Interviewer: The target is a bacterial HicA family toxin from a type II toxin-antitoxin system: MTSVEKLFDRFLNCPSGLRYVEIERVLIYVGFQKILAKGSHVKFKHCNLKSDLIIPVHGNDCKSFYKIYVAKIVKKLMYEKSKK

The starting binder is a nanobody, numbered straight along its chain rather than by an antibody scheme: QVQLVESGGGLVQAGGSLRLSCAASGLTYIFYAMGWFRQAPGKEREFVAAIRGSGSTKYADSVKGRFTISRDNSKNTQYLQMNSLKPEDTAVYYCAAILQIRSRDYNNPDYWGQGTQVTVSS

Predicted starting complex, target first:
Amino acid sequence: MTSVEKLFDRFLNCPSGLRYVEIERVLIYVGFQKILAKGSHVKFKHCNLKSDLIIPVHGNDCKSFYKIYVAKIVKKLMYEKSKK
Amino acid sequence: QVQLVESGGGLVQAGGSLRLSCAASGLTYIFYAMGWFRQAPGKEREFVAAIRGSGSTKYADSVKGRFTISRDNSKNTQYLQMNSLKPEDTAVYYCAAILQIRSRDYNNPDYWGQGTQVTVSS
């Protein structure tokens, strides 16, 4: 059992309780590709999503609103793949 | 297409042990809690055990302390170690997959295996 699997479970239940770096680990684990962007914004791509995911990061964290939003996107991805 | 394939069932004497396995294909395994259900003749299918991707487990009261569920996420496989078996454990055991965002209620699995017979003789 890896620590990212425990982070994923926490992410699904309470995304605002994770720091940005932990959310990044979860995103990479579920298949997002990190794209370096200039400034405070980090971009992620996923082959099953039409739009890129953009997260404003200041210091070493992001606002809870974005953590919750990212979790909604991942849950939508999970649901859509479960219907294959 | 999703497939869940059980193995390891059979006939065993009371007090004995069996280990069931379930191999999954066609799904993104880390998205699912994995579980076991059983159905005895003339009875409704009942929950036995479940394990989340994190390793967090839940057991029916009737099997606590005797059964242990585990999963190997790298092999897309889960296991049910059944110790101290009793005749009342006789049933068809079904592997189940439950999408973790719906897994608060293990009563509605998204996928089922074919089932494997476990028979415990006295």

Where do they meet?

Designer: On a largely helical surface of the target. Binder I30 and F31, in CDR1, rest on a hydrophobic patch including target F8, Y29, V30 and M78. In CDR2, R52 and S54 engage target D9, while CDR3 lies along target K75, M78, Y79 and S82. Every structure and binding outcome here is computed, and none is measured.

Interviewer: Are T28D, Q100F and R102N together predicted to strengthen or weaken binding?

Designer: To weaken it greatly, so the start remains the running best. Binder T28 only grazes target K81, Q100 target F8 and L12, and R102 target Y79. The candidate has no reliable binding position, and such light contacts don't explain why.

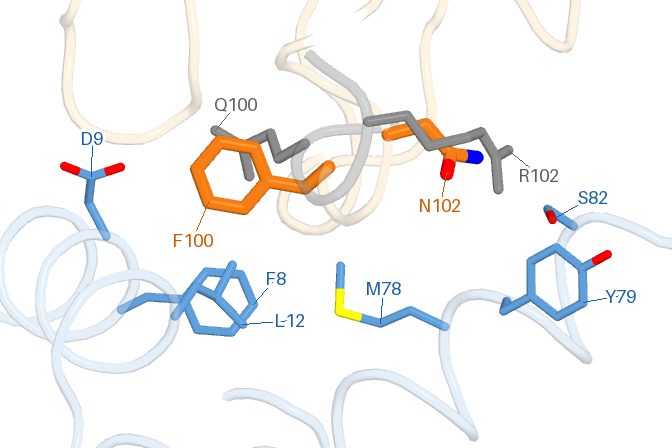
Q100F and R102N near target F8, L12 and Y79, with old side chains gray, new ones orange and target residues blue. These views use one predicted model apiece and draw its polar contacts as dashes; the discussion ignores those that don't recur across predictions.

Interviewer: Is the candidate with G55A, L99N and R104G an improvement or a regression?

Designer: A predicted improvement, and it becomes the running best. In CDR3, L99 lies against target M78, Y79 and S82, whereas N99 hydrogen-bonds to the M78 backbone. An amide suits an exposed backbone group and may anchor the loop more precisely, though three changes share the credit. Position 55 gives up a faint touch on target M1, and neither residue at 104 has a lasting contact.

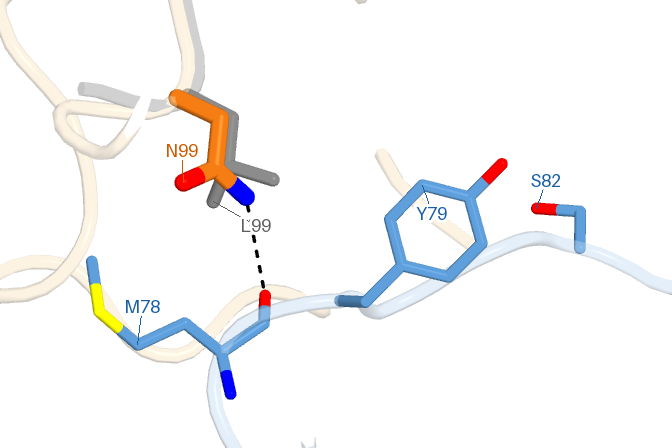
L99N beside target M78, Y79 and S82.

Interviewer: Verdict on R52I, S56M and Y111Q?

Designer: Strongly detrimental in the prediction, with no dependable placement. Binder R52 forms a salt bridge with target D9, which uncharged isoleucine cannot do. That seems the likeliest cause, since S56 has no stable contact and Y111 now just brushes target S82.

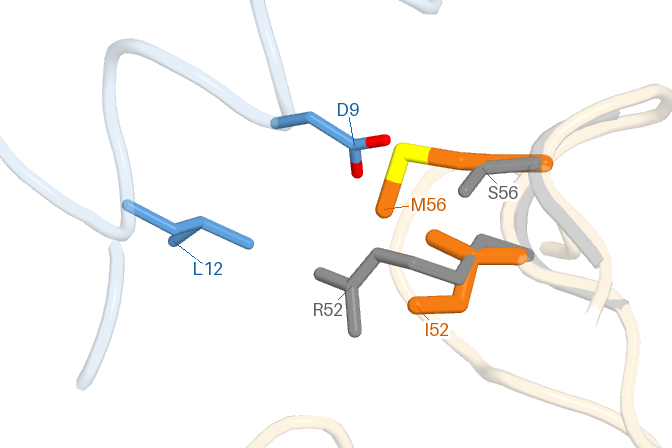
R52I and S56M, overlaid on the earlier pose, near target D9 and L12.

Interviewer: Is binding lost with S103G, G104R and Y111F?

Designer: No, it's predicted to be gained, and these CDR3 replacements carry forward as the running best. The restored arginine at 104 now makes a salt bridge with target D9, which it lacks in the start. F111 settles against target S82, which tyrosine only skims, and position 103 loses a slight touch on target N13. Glycine may let the loop bring arginine to the acid, but no replacement is isolated.

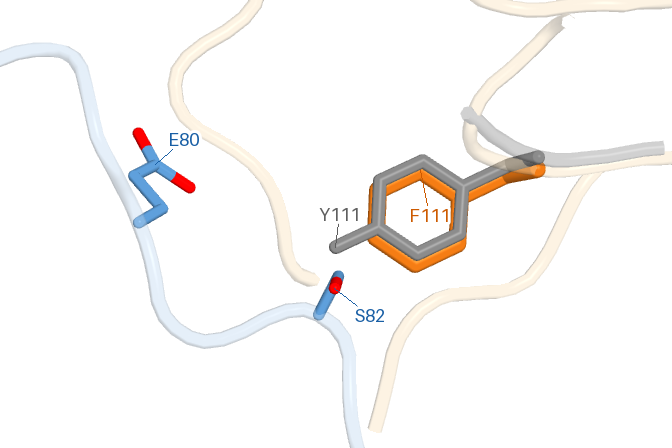
Y111F beside target E80 and S82.

Interviewer: Suppose S54N, N99T and R104K are introduced. What happens to binding?

Designer: It is expected to weaken sharply, and the complex becomes uncertain. Binder S54 fits against target K6 and D9, hydrogen-bonding to D9, while N99 holds the target's M78 backbone and R104 pairs with D9. The replacements stay polar or charged but differ in reach and shape, so geometry may matter as much as chemical class.

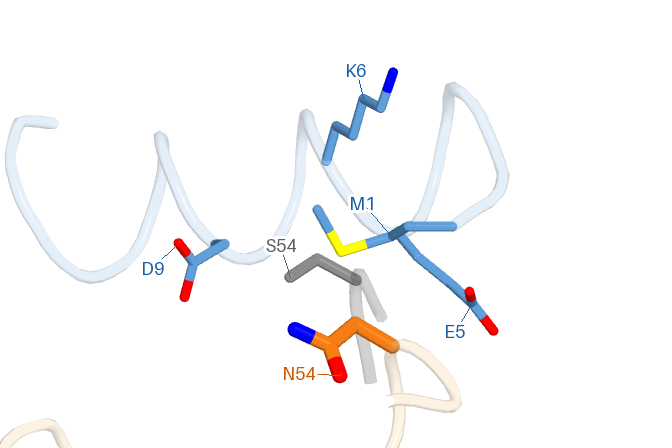
S54N near target E5, K6 and D9.

Interviewer: True or false: I30M, Y32F and N99D would cost some binding.

Designer: True, the predicted loss is large, with no credible pose. Binder I30 sits on target Y29 and V30, and Y32 lightly touches target E80. Aspartate at 99 lacks asparagine's side-chain hydrogen-bond donor, which would matter if the partner is the carbonyl of target M78.

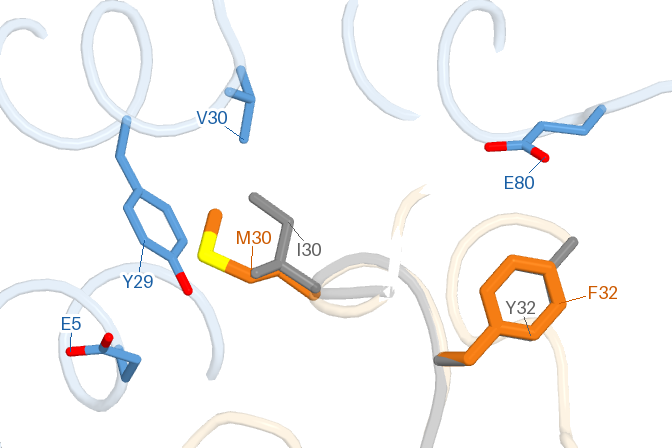
I30M and Y32F, overlaid on the earlier pose, near target Y29, V30 and E80.

Interviewer: Should S54G, A55R and F111L strengthen or weaken binding?

Designer: Weaken it substantially, in a model where the binder shifts. G54 hydrogen-bonds through its backbone to target E5 and Y29, replacing serine's contacts with K6 and D9. R55 just reaches target E5, where alanine has no steady partner, and L111 loses target S82. Binder T28 also loses its hydrogen bonds to target E80, and F31 leaves target F8. The new bonds apparently don't compensate.

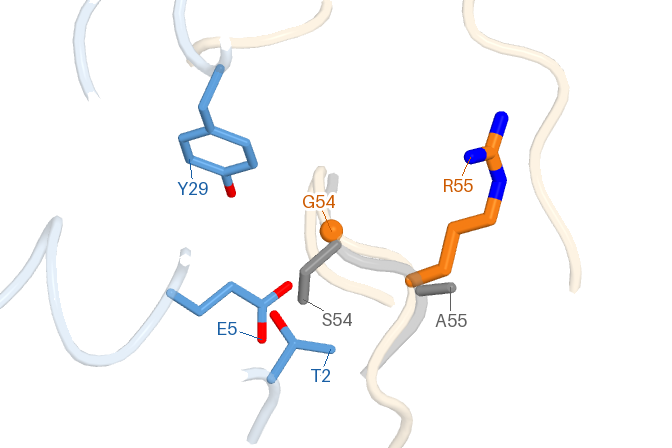
S54G and A55R near target E5 and Y29, with the old binder overlaid on the new pose.

Interviewer: Do R52H, S54H and N99L improve on the running best or regress?

Designer: They regress badly in the prediction, leaving the placement unresolved. Histidine is shorter than arginine, mostly uncharged and bulkier than serine, so both CDR2 links to target D9 are at risk. Leucine's side chain cannot hydrogen-bond to target M78, although the start accommodates it.

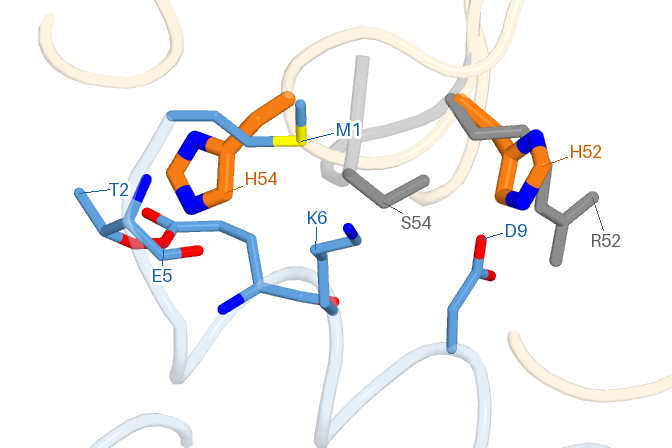
R52H and S54H, overlaid on the earlier pose, near target E5, K6 and D9.

Interviewer: What's the verdict on L27E, I30F and G53D?

Designer: Very detrimental, as computed, with no trustworthy pose. Binder L27 grazes target E80 and G53 grazes target E5, so each new acid could face a like charge. Phenylalanine may also be too large for I30's place on target Y29 and V30.

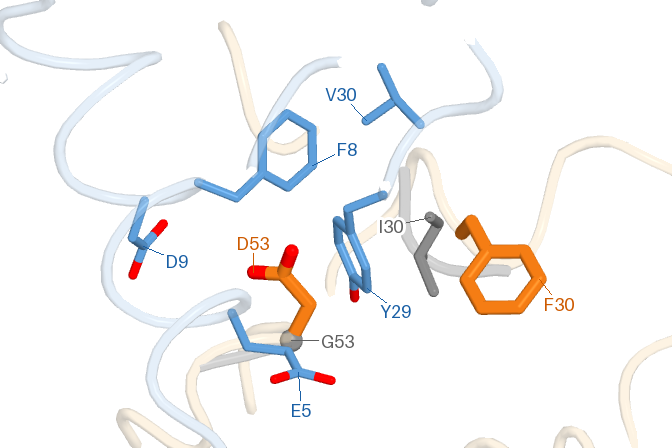
I30F and G53D, overlaid on the earlier pose, near target E5, Y29 and V30.

Interviewer: Does binding decline with S54T, I101A and R104A?

Designer: Yes, it's predicted to fall steeply, and no clear complex emerges. Alanine removes most of the side chain that binder I101 lays against target K75 and M78, and it cannot keep R104's salt bridge to target D9. Threonine retains a hydroxyl at 54, but its own effect is hidden among these changes.

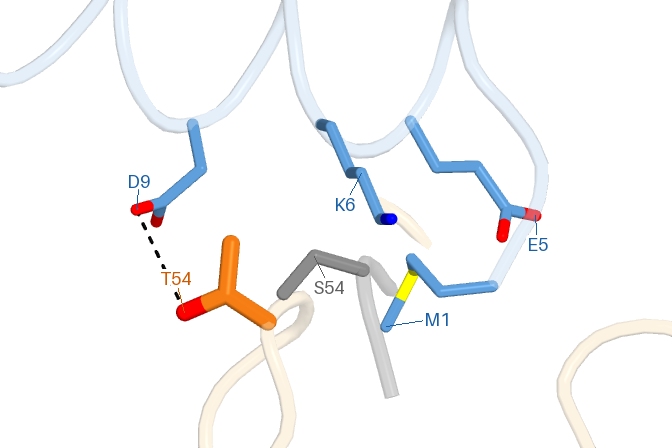
S54T near target K6 and D9.

Interviewer: What would R52N, N99L and I101Y do?

Designer: Probably weaken binding a great deal, as the prediction finds no convincing fit. The binder gives up R52's charge beside target D9 and N99's amide beside target M78. Tyrosine also puts a broad ring where compact isoleucine meets target K75 and M78.

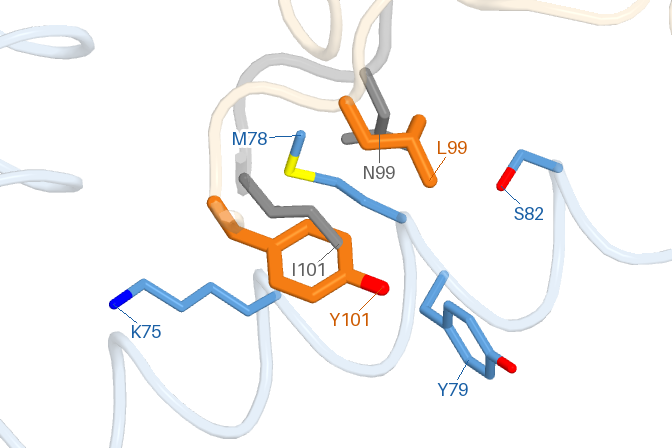
I101Y and N99L near target K75, M78 and Y79.

Interviewer: True or false: F31I, S54M and S56T would reduce binding.

Designer: True, and by a wide predicted margin, with the pose in doubt. Binder F31 spans target F8, V30 and M78, which isoleucine may cover less well. Methionine removes the hydroxyl that S54 offers target D9, while S56 has no regular contact to lose.

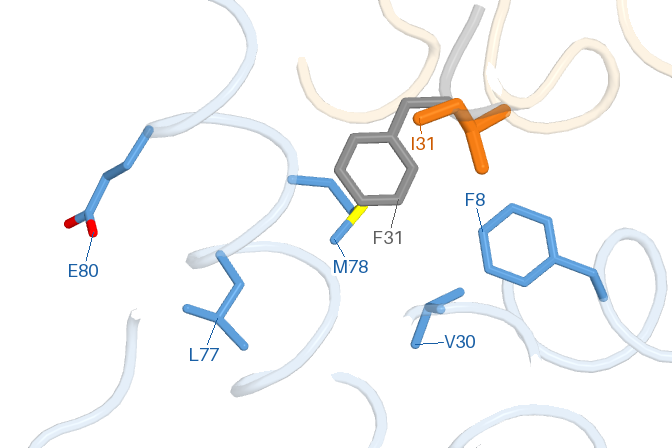
F31I near target F8, V30 and M78.

Interviewer: Are I30L, F31W and N99D predicted to tighten or loosen binding?

Designer: To loosen it considerably, without a reliable placement. Both CDR1 replacements stay hydrophobic, but altered branching and a larger ring may fit poorly on target F8, Y29, V30 and M78. N99D also changes the partner of the M78 backbone, so CDR1 may not be responsible.

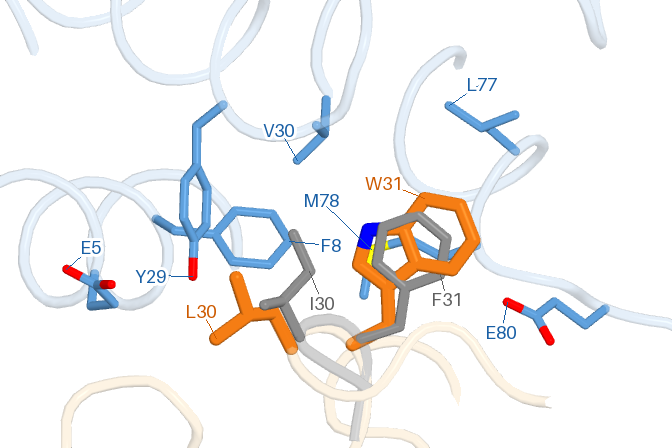
F31W and I30L, overlaid on the earlier pose, near target F8, Y29, V30 and M78.

Interviewer: Improvement or regression with T28W, Y32R and Q100K?

Designer: A large predicted regression, with no settled pose. Binder T28 hydrogen-bonds to target E80 through side chain and backbone, an arrangement tryptophan could disrupt. Y32 only skims target E80, and Q100 skims target F8, D9, L12 and M78. Adding positive charges near those acids doesn't rescue the candidate.

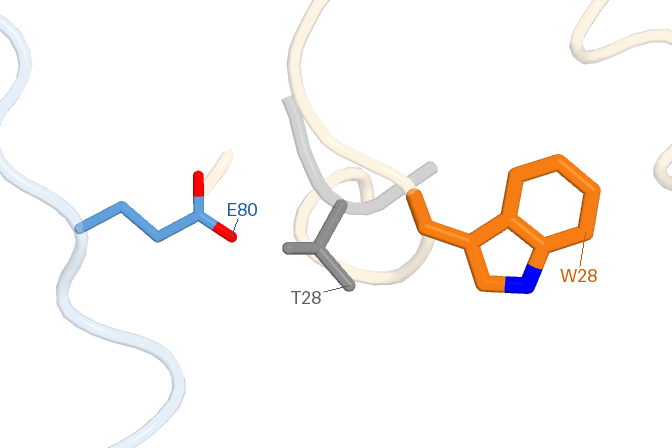
T28W, overlaid on the earlier pose, beside target E80.

Interviewer: Your verdict on N99L, Q100N and F111Y?

Designer: Heavily detrimental in the model, which cannot place the binder with confidence. Two replacements restore starting residues, giving up N99's hydrogen bond to target M78 and altering the ring against target S82. Q100N shortens a lightly contacting side chain. Since the start tolerates L99 and Y111, the contacts don't fully explain so large a drop.

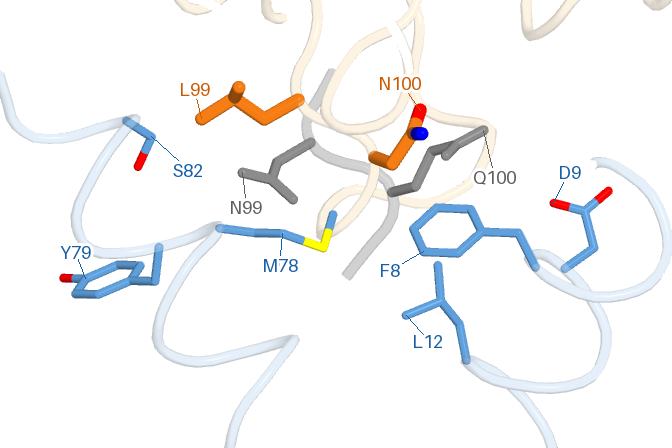
Q100N and N99L near target F8, L12, M78 and Y79.

Interviewer: Is any binding lost with I30M, Y32K and I101Q?

Designer: Yes, much of it, according to a prediction with no firm pose. Glutamine brings a polar group to I101's contact with target M78 and K75, whose long stem is hydrocarbon. Flexible methionine may sit less snugly than I30 on target Y29 and V30, and lysine replaces the ring that brushes target E80.

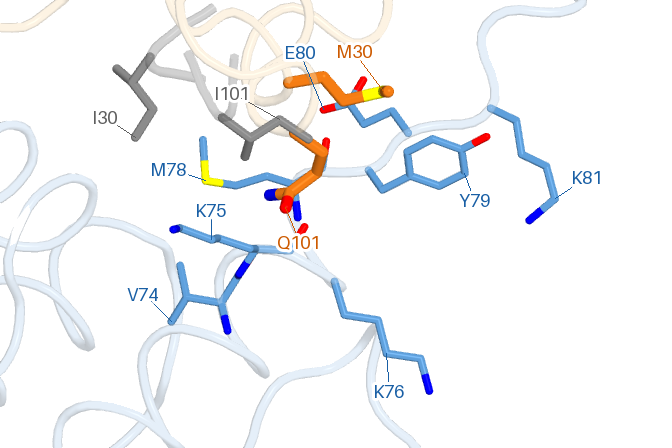
I101Q and I30M, overlaid on the earlier pose, with target K75, M78 and E80.

Interviewer: Suppose the binder carries I30E, Q100F and I101G. What then?

Designer: Binding is expected to drop sharply, and the placement is unclear. Glutamate puts a charge against target Y29 and V30, and glycine strips away the side chain touching target K75 and M78. Phenylalanine at 100 might suit nearby target F8 and L12, but no benefit shows in this combination.

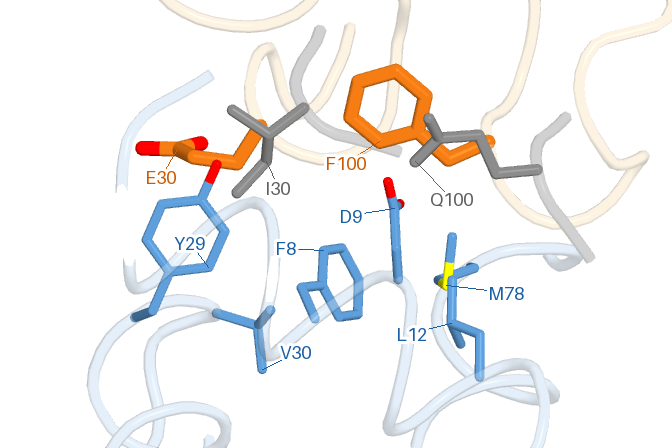
Q100F and I30E near target F8, L12, Y29 and V30.

Interviewer: True or false: F31R, G53N and N99M would sacrifice binding.

Designer: True, the computed loss is severe, and no pose is dependable. Arginine brings charge into F31's hydrophobic seat on target F8, V30 and M78. Asparagine adds bulk where G53 passes target E5, and methionine cannot reproduce N99's hydrogen bond to target M78.

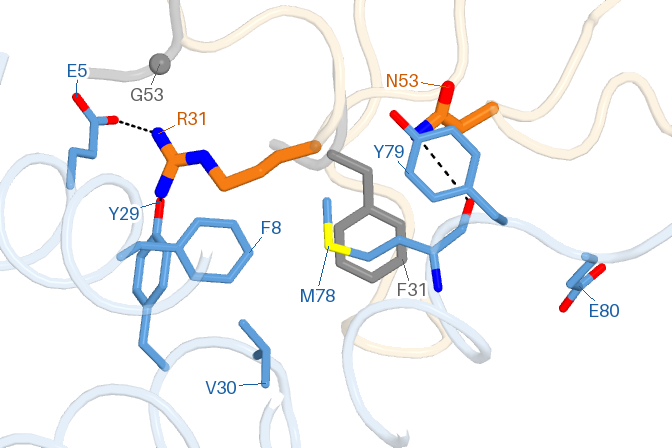
F31R and G53N near target E5, F8, V30 and M78.

Interviewer: Would F31Y, Y32H and A55N strengthen or weaken binding?

Designer: They're predicted to weaken it markedly, leaving the complex ill defined. Tyrosine's hydroxyl may be hard to accommodate among target F8, V30 and M78. Binder Y32 has only a glancing contact with target E80 and A55 no consistent one, so the explanation is tentative.

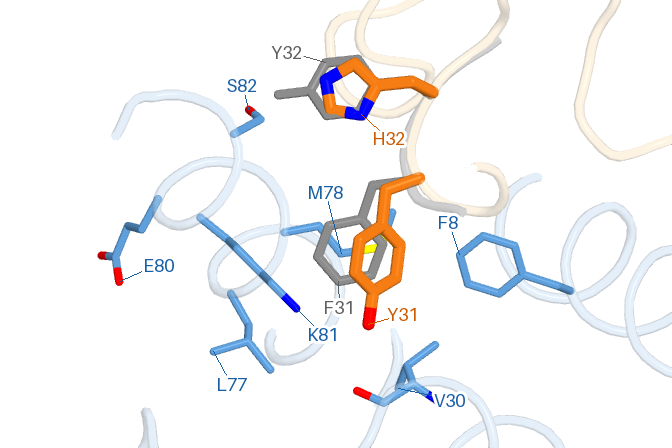
F31Y and Y32H near target F8, V30, M78 and E80.

Interviewer: Which design comes out best overall?

Designer: The one carrying G55A, L99N, S103G and Y111F, with arginine back at 104. It is predicted to bind far better than the start, though its modelled interface is only moderately confident. Its sequence is: QVQLVESGGGLVQAGGSLRLSCAASGLTYIFYAMGWFRQAPGKEREFVAAIRGSASTKYADSVKGRFTISRDNSKNTQYLQMNSLKPEDTAVYYCAAINQIRGRDYNNPDFWGQGTQVTVSS

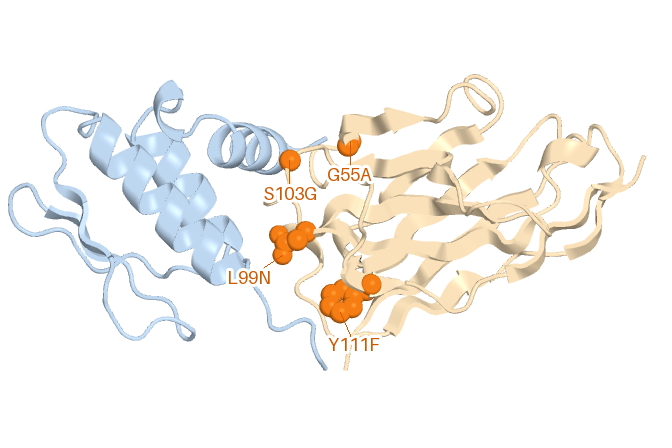
The whole final complex, target pale blue and binder pale orange, with side chains that differ from the start as orange spheres.

Interviewer: What does this target want from a binder?

Designer: The predictions favor hydrophobic side chains of particular shapes: isoleucine at 30 on target Y29 and V30, phenylalanine at 31 on target F8, V30 and M78, and isoleucine at 101 on target K75 and M78. For target D9, they favor arginines at 52 and 104 and a small hydroxyl at 54. Threonine at 28 hydrogen-bonds to target E80, asparagine at 99 to the M78 backbone, and phenylalanine at 111 rests on target S82.

They disfavor charge on the hydrophobic patch, acids near target E5 or E80, and changes to the CDR2 partners of D9. Even conservative swaps at the main contacts appear in candidates with far weaker predicted binding. Because replacements always come in threes, these preferences are inferences from combinations.